Side-chain replacements in a minibinder against a ferritin-like protein

The starting design was an 81-residue minibinder that rested its first and third helices against a helical surface of its target, a ferritin-like diiron domain-containing protein. All structures and binding effects described here were predicted from computer models, and none was measured.

Target sequence: MNRRKIPKGTKTYENLKAGFQGESMANRRYLYYARLARERGLDEIAEVFEKTANAETGHAFGILMHLGVDPVAEIEINDVEDALRAAIYGETYEWTQMYPGFAKVAREEGFHEVAQWFEALAKIERFHAGRFNEALEKYLKAKGVKTEVEDEVLVK

Starting binder sequence: SSPAQEAEDQADLDAFFKILLNLISALGGGNDPEAIQMKKDAQKRYKELKADPKATISQVVIFLEGLFNKINDLIFKIKRQ

Folding the sequences together gives this model.
Amino acid sequence: MNRRKIPKGTKTYENLKAGFQGESMANRRYLYYARLARERGLDEIAEVFEKTANAETGHAFGILMHLGVDPVAEIEINDVEDALRAAIYGETYEWTQMYPGFAKVAREEGFHEVAQWFEALAKIERFHAGRFNEALEKYLKAKGVKTEVEDEVLVK
Amino acid sequence: SSPAQEAEDQADLDAFFKILLNLISALGGGNDPEAIQMKKDAQKRYKELKADPKATISQVVIFLEGLFNKINDLIFKIKRQ
């Protein structure tokens, strides 16, 4: 099945990204609300949230299928290698820039517990990036063993 | 990994663990019995992992992620009150 290439810079490209963001946010919000309902013994309400969250997952996957590009790294996803590289990019940005920046602002504004949450997230995202990088290395080794041996010049 | 990278990884894990202990300590205003026990168990287990020459960074990360999830579960239980 061909992935459609929606040109970066078109309104449809931006709408696909926004739709993915909205569907993904709704999915996680509804799972959180389902948990709240279950902790209160409101199982029927929790089930409504869970069933709706499952639908939001399907919507988000359909959007990604049309987009064909990782919405964070903005690279084409044609193979598992691309998905691993996109994940490494996103986790690396999160632990080196996004969460440390958020923590700094939260401290400046006096929200110290929130700053600690951001600092904690930054520390764990570094290990997520490492975990994805190890998976990528194993994947490339298995994929590329057949034809060429390249002397590795390490670029981190 | 280099020895310098391993030291940095350990320092980051120690810092993350301290953050988690602070979160546990704040639960229920510091008086929740389940939080108190969780803190004791976590400190004991982390000490065991650090003392174990066979424990890998990945194993410590898995423990810390699991602890993080347990903290979130307890927050929901406490707020249910």
């Amino acid at each position: 099945m061909n992935r459609r290439k929606i040109p970066k810079g078109t309104k449809t490209y931006e709408n696909l990204k926004a739709g993915f963001q909205g569907e993904s946010m709704a999915n996680r919000r509804y799972l959180y609300y389902a948990r709240l309902a279950r902790e209160r013994g409101l199982d029927e309400i929790a089930e409504v949230f869970e069933k709706t969250a499952n639908a939001e997952t399907g919507h988000a996957f359909g959007i990604l299928m049309h987009l064909g590009v990782d919405p964070v790294a903005e690279i084409e996803i044609n193979d598992v290698e691309d998905a691993l590289r996109a994940a490494i990019y996103g986790e690396t940005y999160e632990w080196t820039q996004m969460y440390p920046g958020f923590a700094k602002v939260a401290r400046e504004e006096g929200f110290h517990e929130v700053a600690q949450w951001f600092e904690a997230l930054a520390k764990i995202e570094r290990f997520h990036a490492g975990r994805f990088n190890e998976a990528l290395e194993k994947y490339l080794k298995a994929k590329g063993v057949k034809t060429e041996v390249e002397d590795e010049v390490l670029v981190k | 990994s280099s020895p310098a990278q391993e030291a940095e990884d350990q320092a980051d894990l120690d810092a993350f663990f301290k953050i988690l202990l602070n979160l546990i300590s704040a639960l229920g205003g510091g008086n929740d019995p389940e939080a108190i026990q969780m803190k004791k168990d976590a400190q004991k287990r982390y000490k065991e992992l650090k003392a174990d020459p066979k424990a890998t960074i990945s194993q410590v990360v898995i423990f810390l992620e699991g602890l993080f999830n347990k903290i979130n579960d307890l927050i929901f239980k406490i707020k249910r009150q």

On the binder's first helix, D9 and D12 formed salt bridges with target R126, and D12 also paired with target K123. Binder L13, F16, I19 and L23 lay along the target stretch from Q116 to F127. On the third helix, I57 and V61 met target F127, E65 reached target I124, H128 and R131, and F68 sat against target W117 and L121. Farther along, binder D73, F76 and R80 faced a patch made of target Y32, R35, L36 and E39. Each round changed the best design so far, called the baseline, and was compared with it.

Round 1 made the replacement K77→R, and computed binding stayed about the same. The lysine had only grazed target E39, and the arginine found no lasting partner, so exchanging one positive side chain for another seemed to offer little. The starting design remained the baseline.

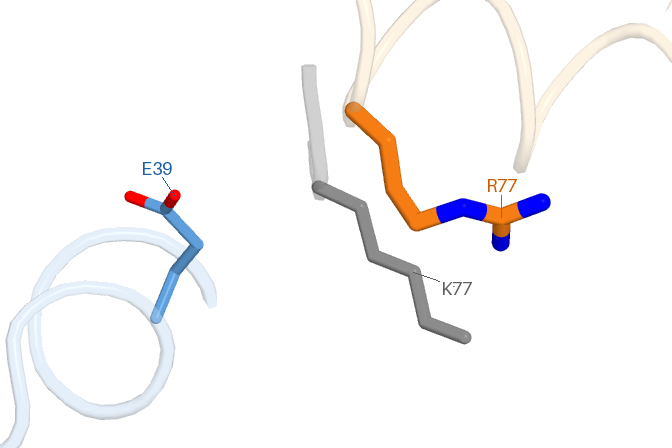
K77→R beside target E39, with the old side chain in gray, the new one in orange and the target in blue. Only one of the repeated predictions is pictured each time, with dashes for its possible hydrogen bonds; the text counts only contacts that most of the models share.

Round 2 tried N72→Y, which was computed to be roughly neutral. The asparagine had brushed target R35 and W117, whereas the tyrosine leaned on target Y32. The ring may simply have traded one modest contribution for another, and it was not kept.

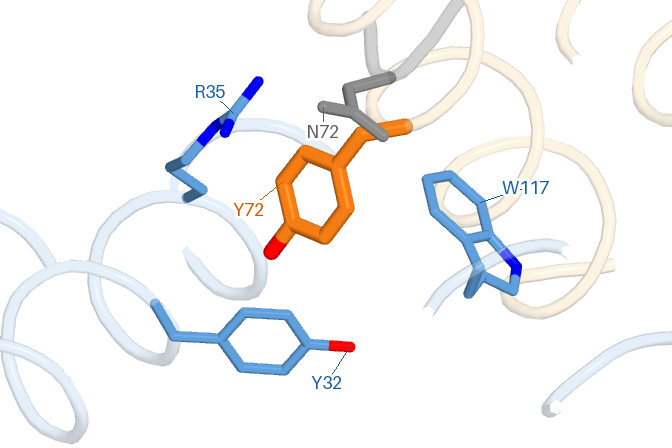
N72→Y with target Y32, R35 and W117.

Round 3 combined F16→Y/L23→M, with no appreciable change in computed binding. The tyrosine covered target A120, K123 and I124 just as the phenylalanine had. The methionine lay against target Q116 instead of W117, and binder I19 lost touch with target E119. These conservative replacements appeared mostly to rearrange the packing, and neither was carried forward.

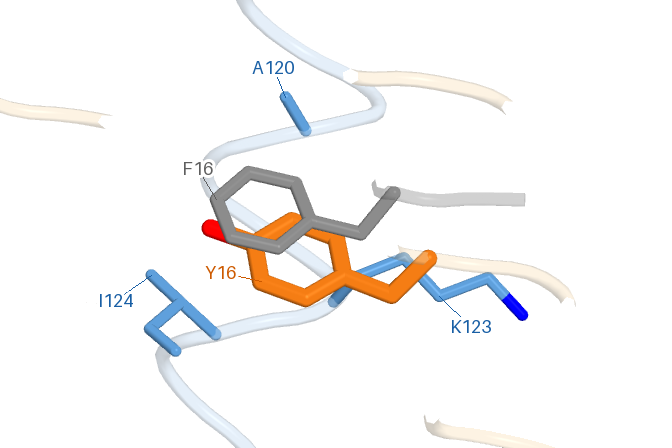
F16→Y with target A120, K123 and I124.

In round 4, L23→W made computed binding go down. The leucine had rested on target W117, but the variant could not be placed reliably on the target, so there were no trustworthy new contacts to explain the result. Tryptophan may have been too bulky for the site. Leucine stayed.

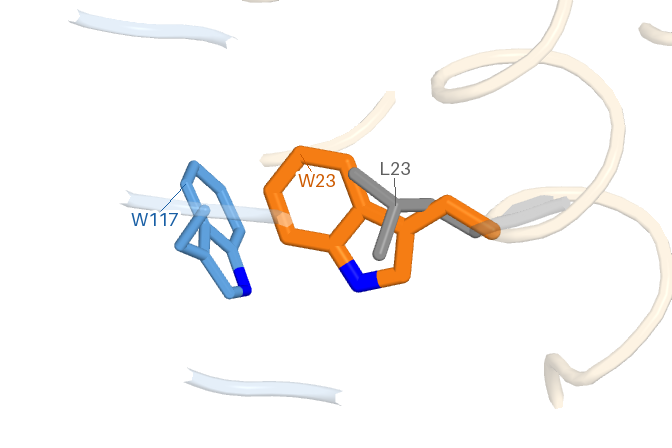
L23→W near target W117, with the variant superimposed on the earlier design's pose.

Round 5 introduced R80→Y, which was computed to be favorable. The arginine had lain against target E39; the tyrosine settled on target Y32 and L36 and made a backbone hydrogen bond with target R40. Elsewhere, binder N72 gained a hydrogen bond to target W117, while binder F76 left target E39. An aromatic ring plausibly suited the nonpolar part of this patch better than a flexible, charged side chain. This variant became the baseline.

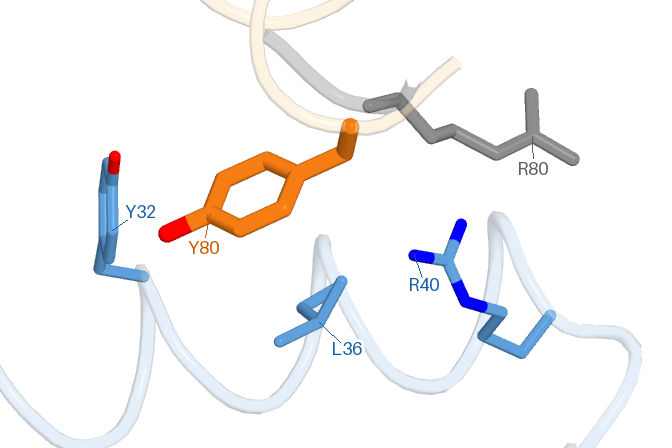
R80→Y with target Y32, L36 and R40, with the old binder superimposed on the new pose.

Round 6 tested F16→D and left computed binding about level. In this baseline the phenylalanine touched target A120, K123, I124 and F127. The aspartate retained only K123 and added a salt bridge to target R126, while binder D9 and D12 lost their salt bridges. New packing of binder L64 and E65 on target F127, and of binder F76 on target E39, may have helped offset the losses. The baseline was unchanged.

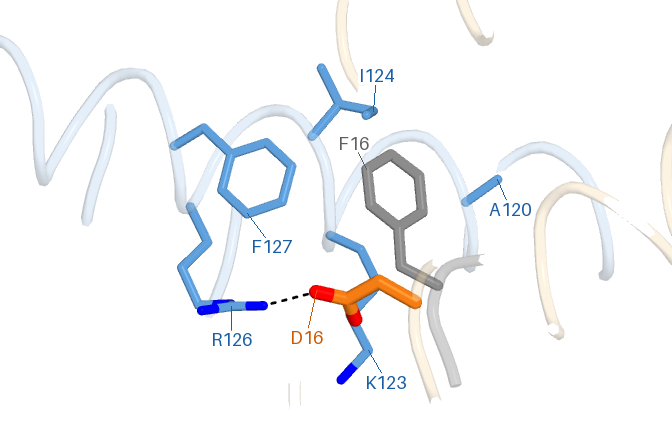
F16→D with target A120, K123, I124, R126 and F127.

The round 7 variant, F76→D, was expected to be a weaker binder. The phenylalanine had spanned target Y32, R35 and L36, but the aspartate offered only a hydrogen bond to Y32. Binder Y80 also lost its contacts with target Y32 and R40, suggesting that the ring at position 76 both covered the patch and supported its neighbor a helical turn away. The replacement was dropped.

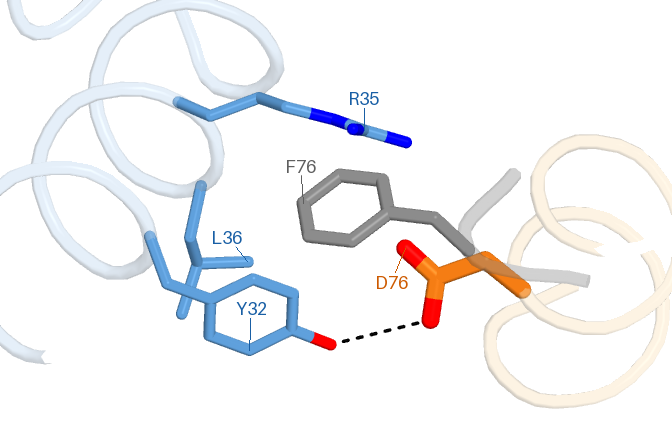
F76→D with target Y32, R35 and L36.

Round 8 paired F76→E/Y80→D, and computed binding went down. The glutamate touched and hydrogen-bonded to target Y32, while the aspartate formed a salt bridge with target R40 but sat near the like charge of target E39. Neither covered target L36 as the rings had, and binder N72 lost its hydrogen bond to target W117. Lost nonpolar contact and charge repulsion probably outweighed the new polar bonds, so both rings stayed.

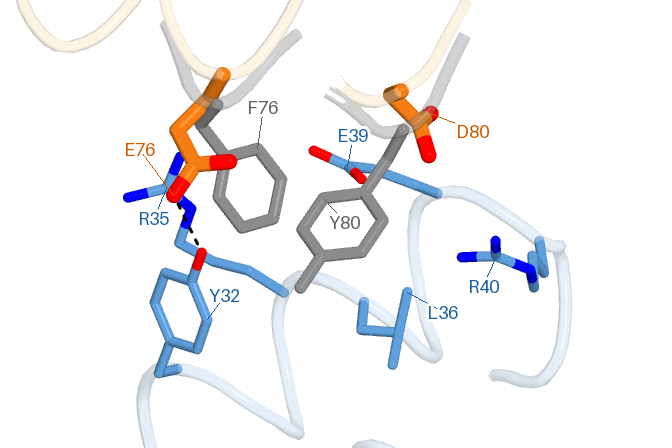
F76→E/Y80→D with target Y32, R35, L36, E39 and R40.

Round 9 paired D12→E/F16→L, and computed binding went up. The glutamate kept the salt bridge to target K123 and lay against target R126 and F127; its predecessor's bridge to R126 disappeared, but binder E8 formed one. The leucine held on to target A120, K123 and I124 while releasing F127. Binder D9 now touched target F127, and binder A15 touched target K123. A longer acid and a smaller hydrophobic residue may have let the helix fit more closely, although neither could be credited alone. Both entered the baseline.

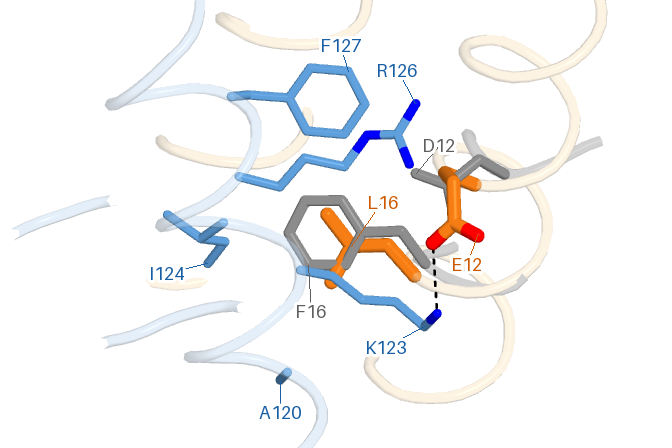
D12→E/F16→L with target A120, K123, I124, R126 and F127.

In round 10, D9→E/F76→M was computed to be unfavorable. Position 9 gave up its salt bridge to target R126 and now only skimmed target F127, though binder E12 picked up a bridge to R126. The methionine reached target Y32, R35 and L36, as the phenylalanine had. The cost could have come from the displaced acid, the loss of a flat and rigid ring, or both. The pair was set aside.

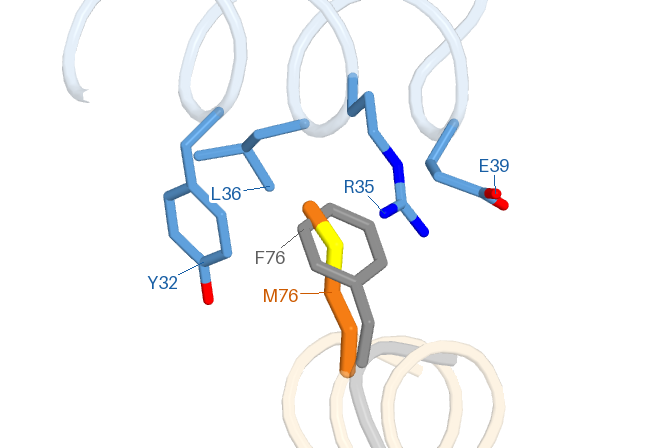
F76→M with target Y32, R35, L36 and E39.

Round 11 made the replacement A15→D, and computed binding went down sharply. Where the alanine had nestled against target K123, the aspartate formed a salt bridge with it. Binder E8 and D9, however, lost their bridges to target R126, and D9 came off target F127. New contacts from binder E12, N22 and I62 evidently did not compensate. Another acid on this already acidic stretch probably upset the existing charge pairing, and alanine was retained.

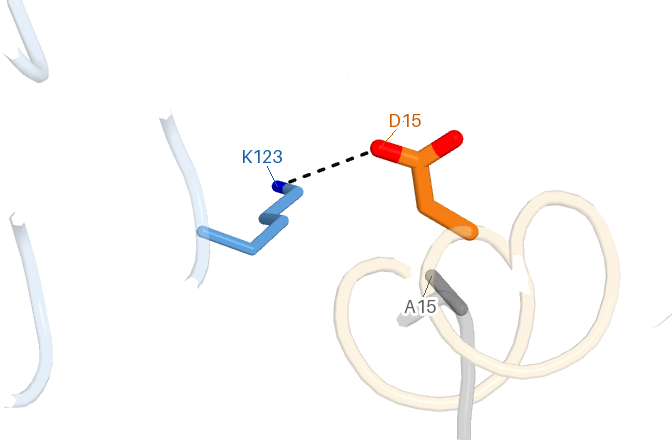
A15→D with target K123.

Round 12 tried D73→Y, which made little difference to computed binding. The salt bridge to target R35 gave way to ring packing on that residue and a hydrogen bond to target E39. The exchange was apparently an even one, and the baseline kept its aspartate.

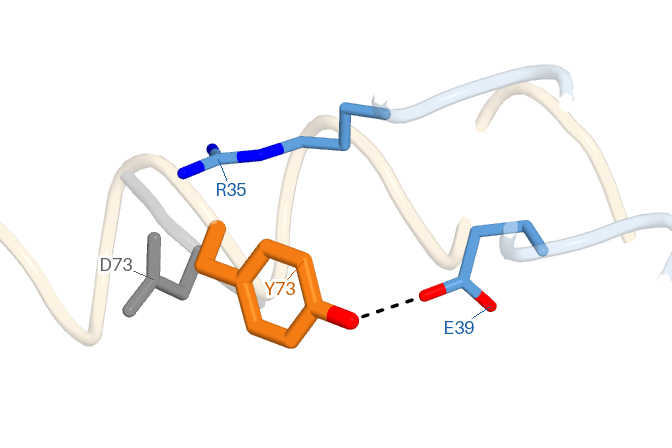
D73→Y with target R35 and E39.

With V61→F, round 13 produced a design expected to be a stronger binder. The valine had reached only target F127, whereas the phenylalanine extended across target I124, F127 and H128. The larger ring likely covered more of this hydrophobic and aromatic surface, and no contacts were lost elsewhere. It was carried forward into the baseline.

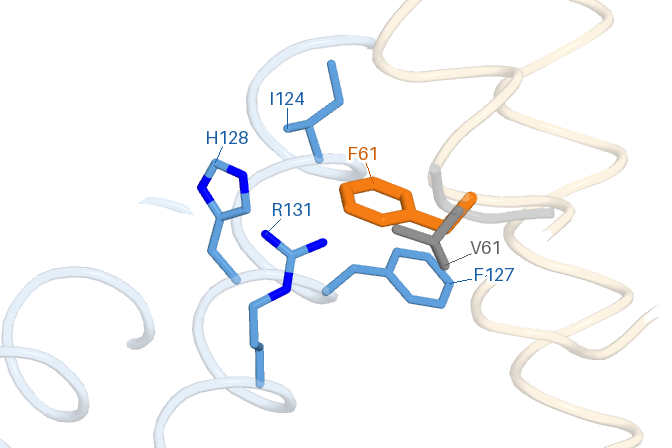
V61→F with target I124, F127, H128 and R131.

Round 14 combined I57→F/F61→N, which was computed to be unfavorable. The isoleucine had lightly touched target F127, and the ring replacing it made no persistent contact. The asparagine kept target F127 but lost I124 and H128. Binder E65 gained contact with target I124, but binder D9 and E12 slipped off target F127, and binder A15 off target K123. A ring at position 57 seemingly could not stand in for one at 61, though the two effects were not separated. Neither replacement was kept.

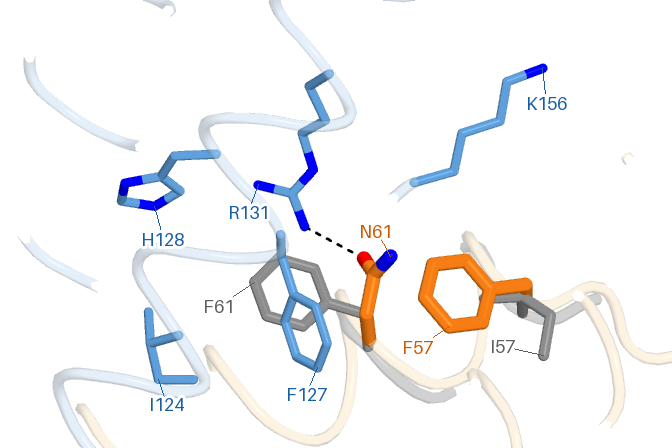
I57→F/F61→N with target I124, F127, H128, R131 and K156.

Round 15 tested E12→D/F76→L, and computed binding went down. The aspartate bridged to both target K123 and R126, but binder E8 lost its own bridge to R126. The leucine met target Y32 and R35 without reaching L36. Binder L23 also parted from target Q116, and binder F68 from target A120. Reduced coverage at position 76 was a plausible cause, but the shorter acid may have contributed. The baseline stood.

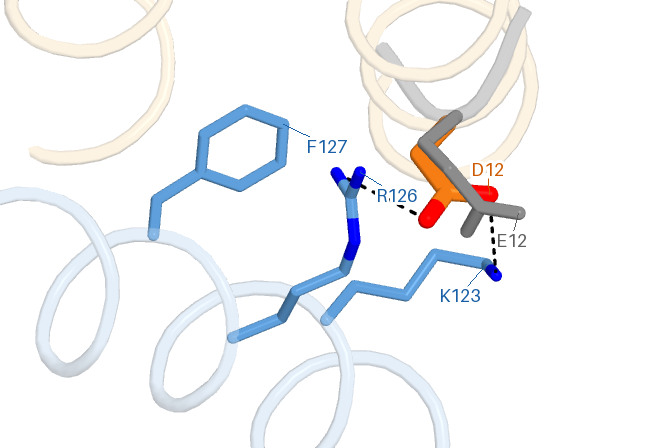
E12→D with target K123, R126 and F127.

In round 16, I75→K was computed to be about neutral. The isoleucine had no regular partner on the target, and the lysine formed a salt bridge with target E113. Meanwhile binder L23 lost target Q116, and binder Y80 lost target Y32, which may have canceled any benefit. The lysine was not adopted.

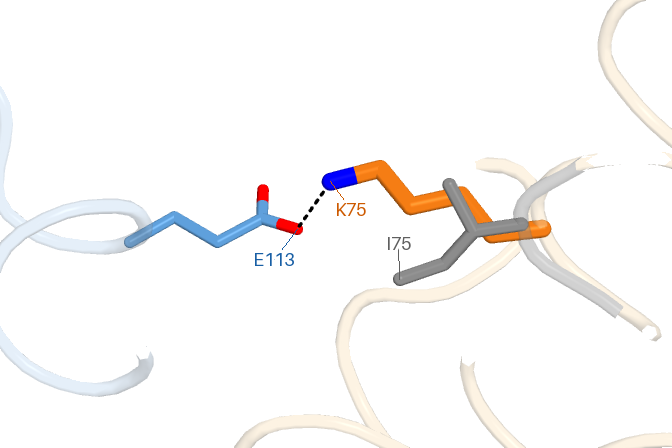
I75→K with target E113.

The round 17 variant, I62→D, was expected to bind about as well as the baseline. The aspartate paired with target R131, where the isoleucine had made no stable contact. Binder S58 also hydrogen-bonded to that arginine, and binder I57 settled on target F127, but binder E65 lost its bridge to R131. The arginine seemed largely to have changed partners, and the baseline stayed as it was.

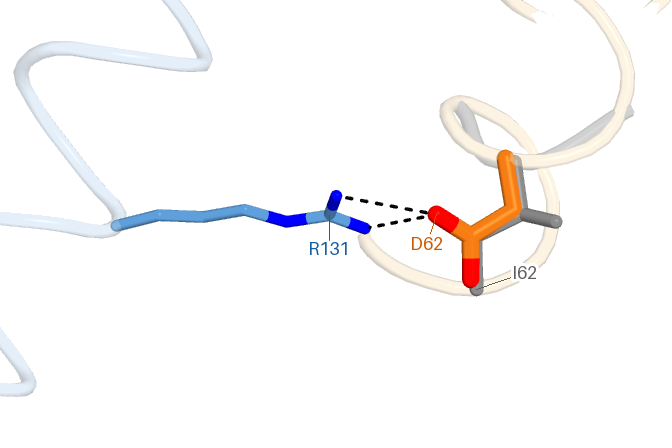
I62→D with target R131.

Round 18 introduced L16→D, which was computed to be strongly unfavorable. The aspartate kept contact with target K123 and bridged to target R126, but abandoned target A120 and I124. Binder E8 and D9 lost their bridges to R126, and D9 left target F127, despite gains at binder L23, L64 and Y80. Aspartate here had been neutral in round 6, when it replaced phenylalanine in an earlier baseline. The later arrangement around leucine probably had more to lose, so a replacement's effect depended on its context. Leucine stayed.

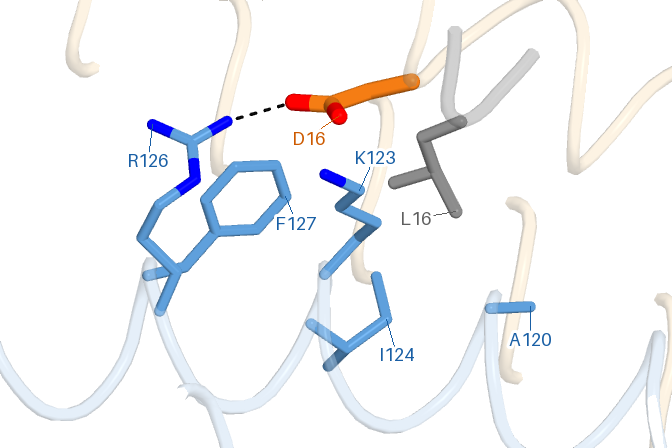
L16→D with target A120, K123, I124, R126 and F127.

The best design overall was the baseline from round 13, carrying D12→E/F16→L/V61→F/R80→Y. It was expected to be a far stronger binder than the starting design, and its interface was modeled with confidence.

Final binder sequence: SSPAQEAEDQAELDALFKILLNLISALGGGNDPEAIQMKKDAQKRYKELKADPKATISQVFIFLEGLFNKINDLIFKIKYQ

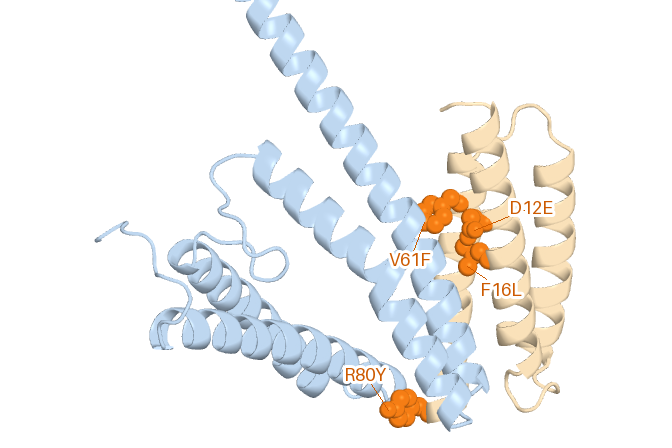
The whole final complex, with the target in pale blue, the binder in pale orange and the side chains of D12→E/F16→L/V61→F/R80→Y as orange spheres.

For this target, the predictions favored a row of aromatic side chains on the binder's third helix: F61 across target I124, F127 and H128, F68 against target W117, A120, L121 and I124, and F76 and Y80 over the patch around target Y32 and L36. Binder E65, N72 and D73 supplied polar links alongside them. On the first helix, they favored aliphatic residues at 13, 16, 19 and 23, a small alanine at 15, and acids at 8, 9 and 12 placed to share target K123 and R126, with E12 and L16 supported as a pair.

The predictions argued against tryptophan at binder position 23, aspartate at 15 or in place of L16, and acids at 76 and 80; every variant that gave up F76 or F61 had lower computed binding. A new salt bridge brought no predicted gain when it displaced existing contacts. The favored designs covered the target's nonpolar patches while keeping its nearby positive charges paired.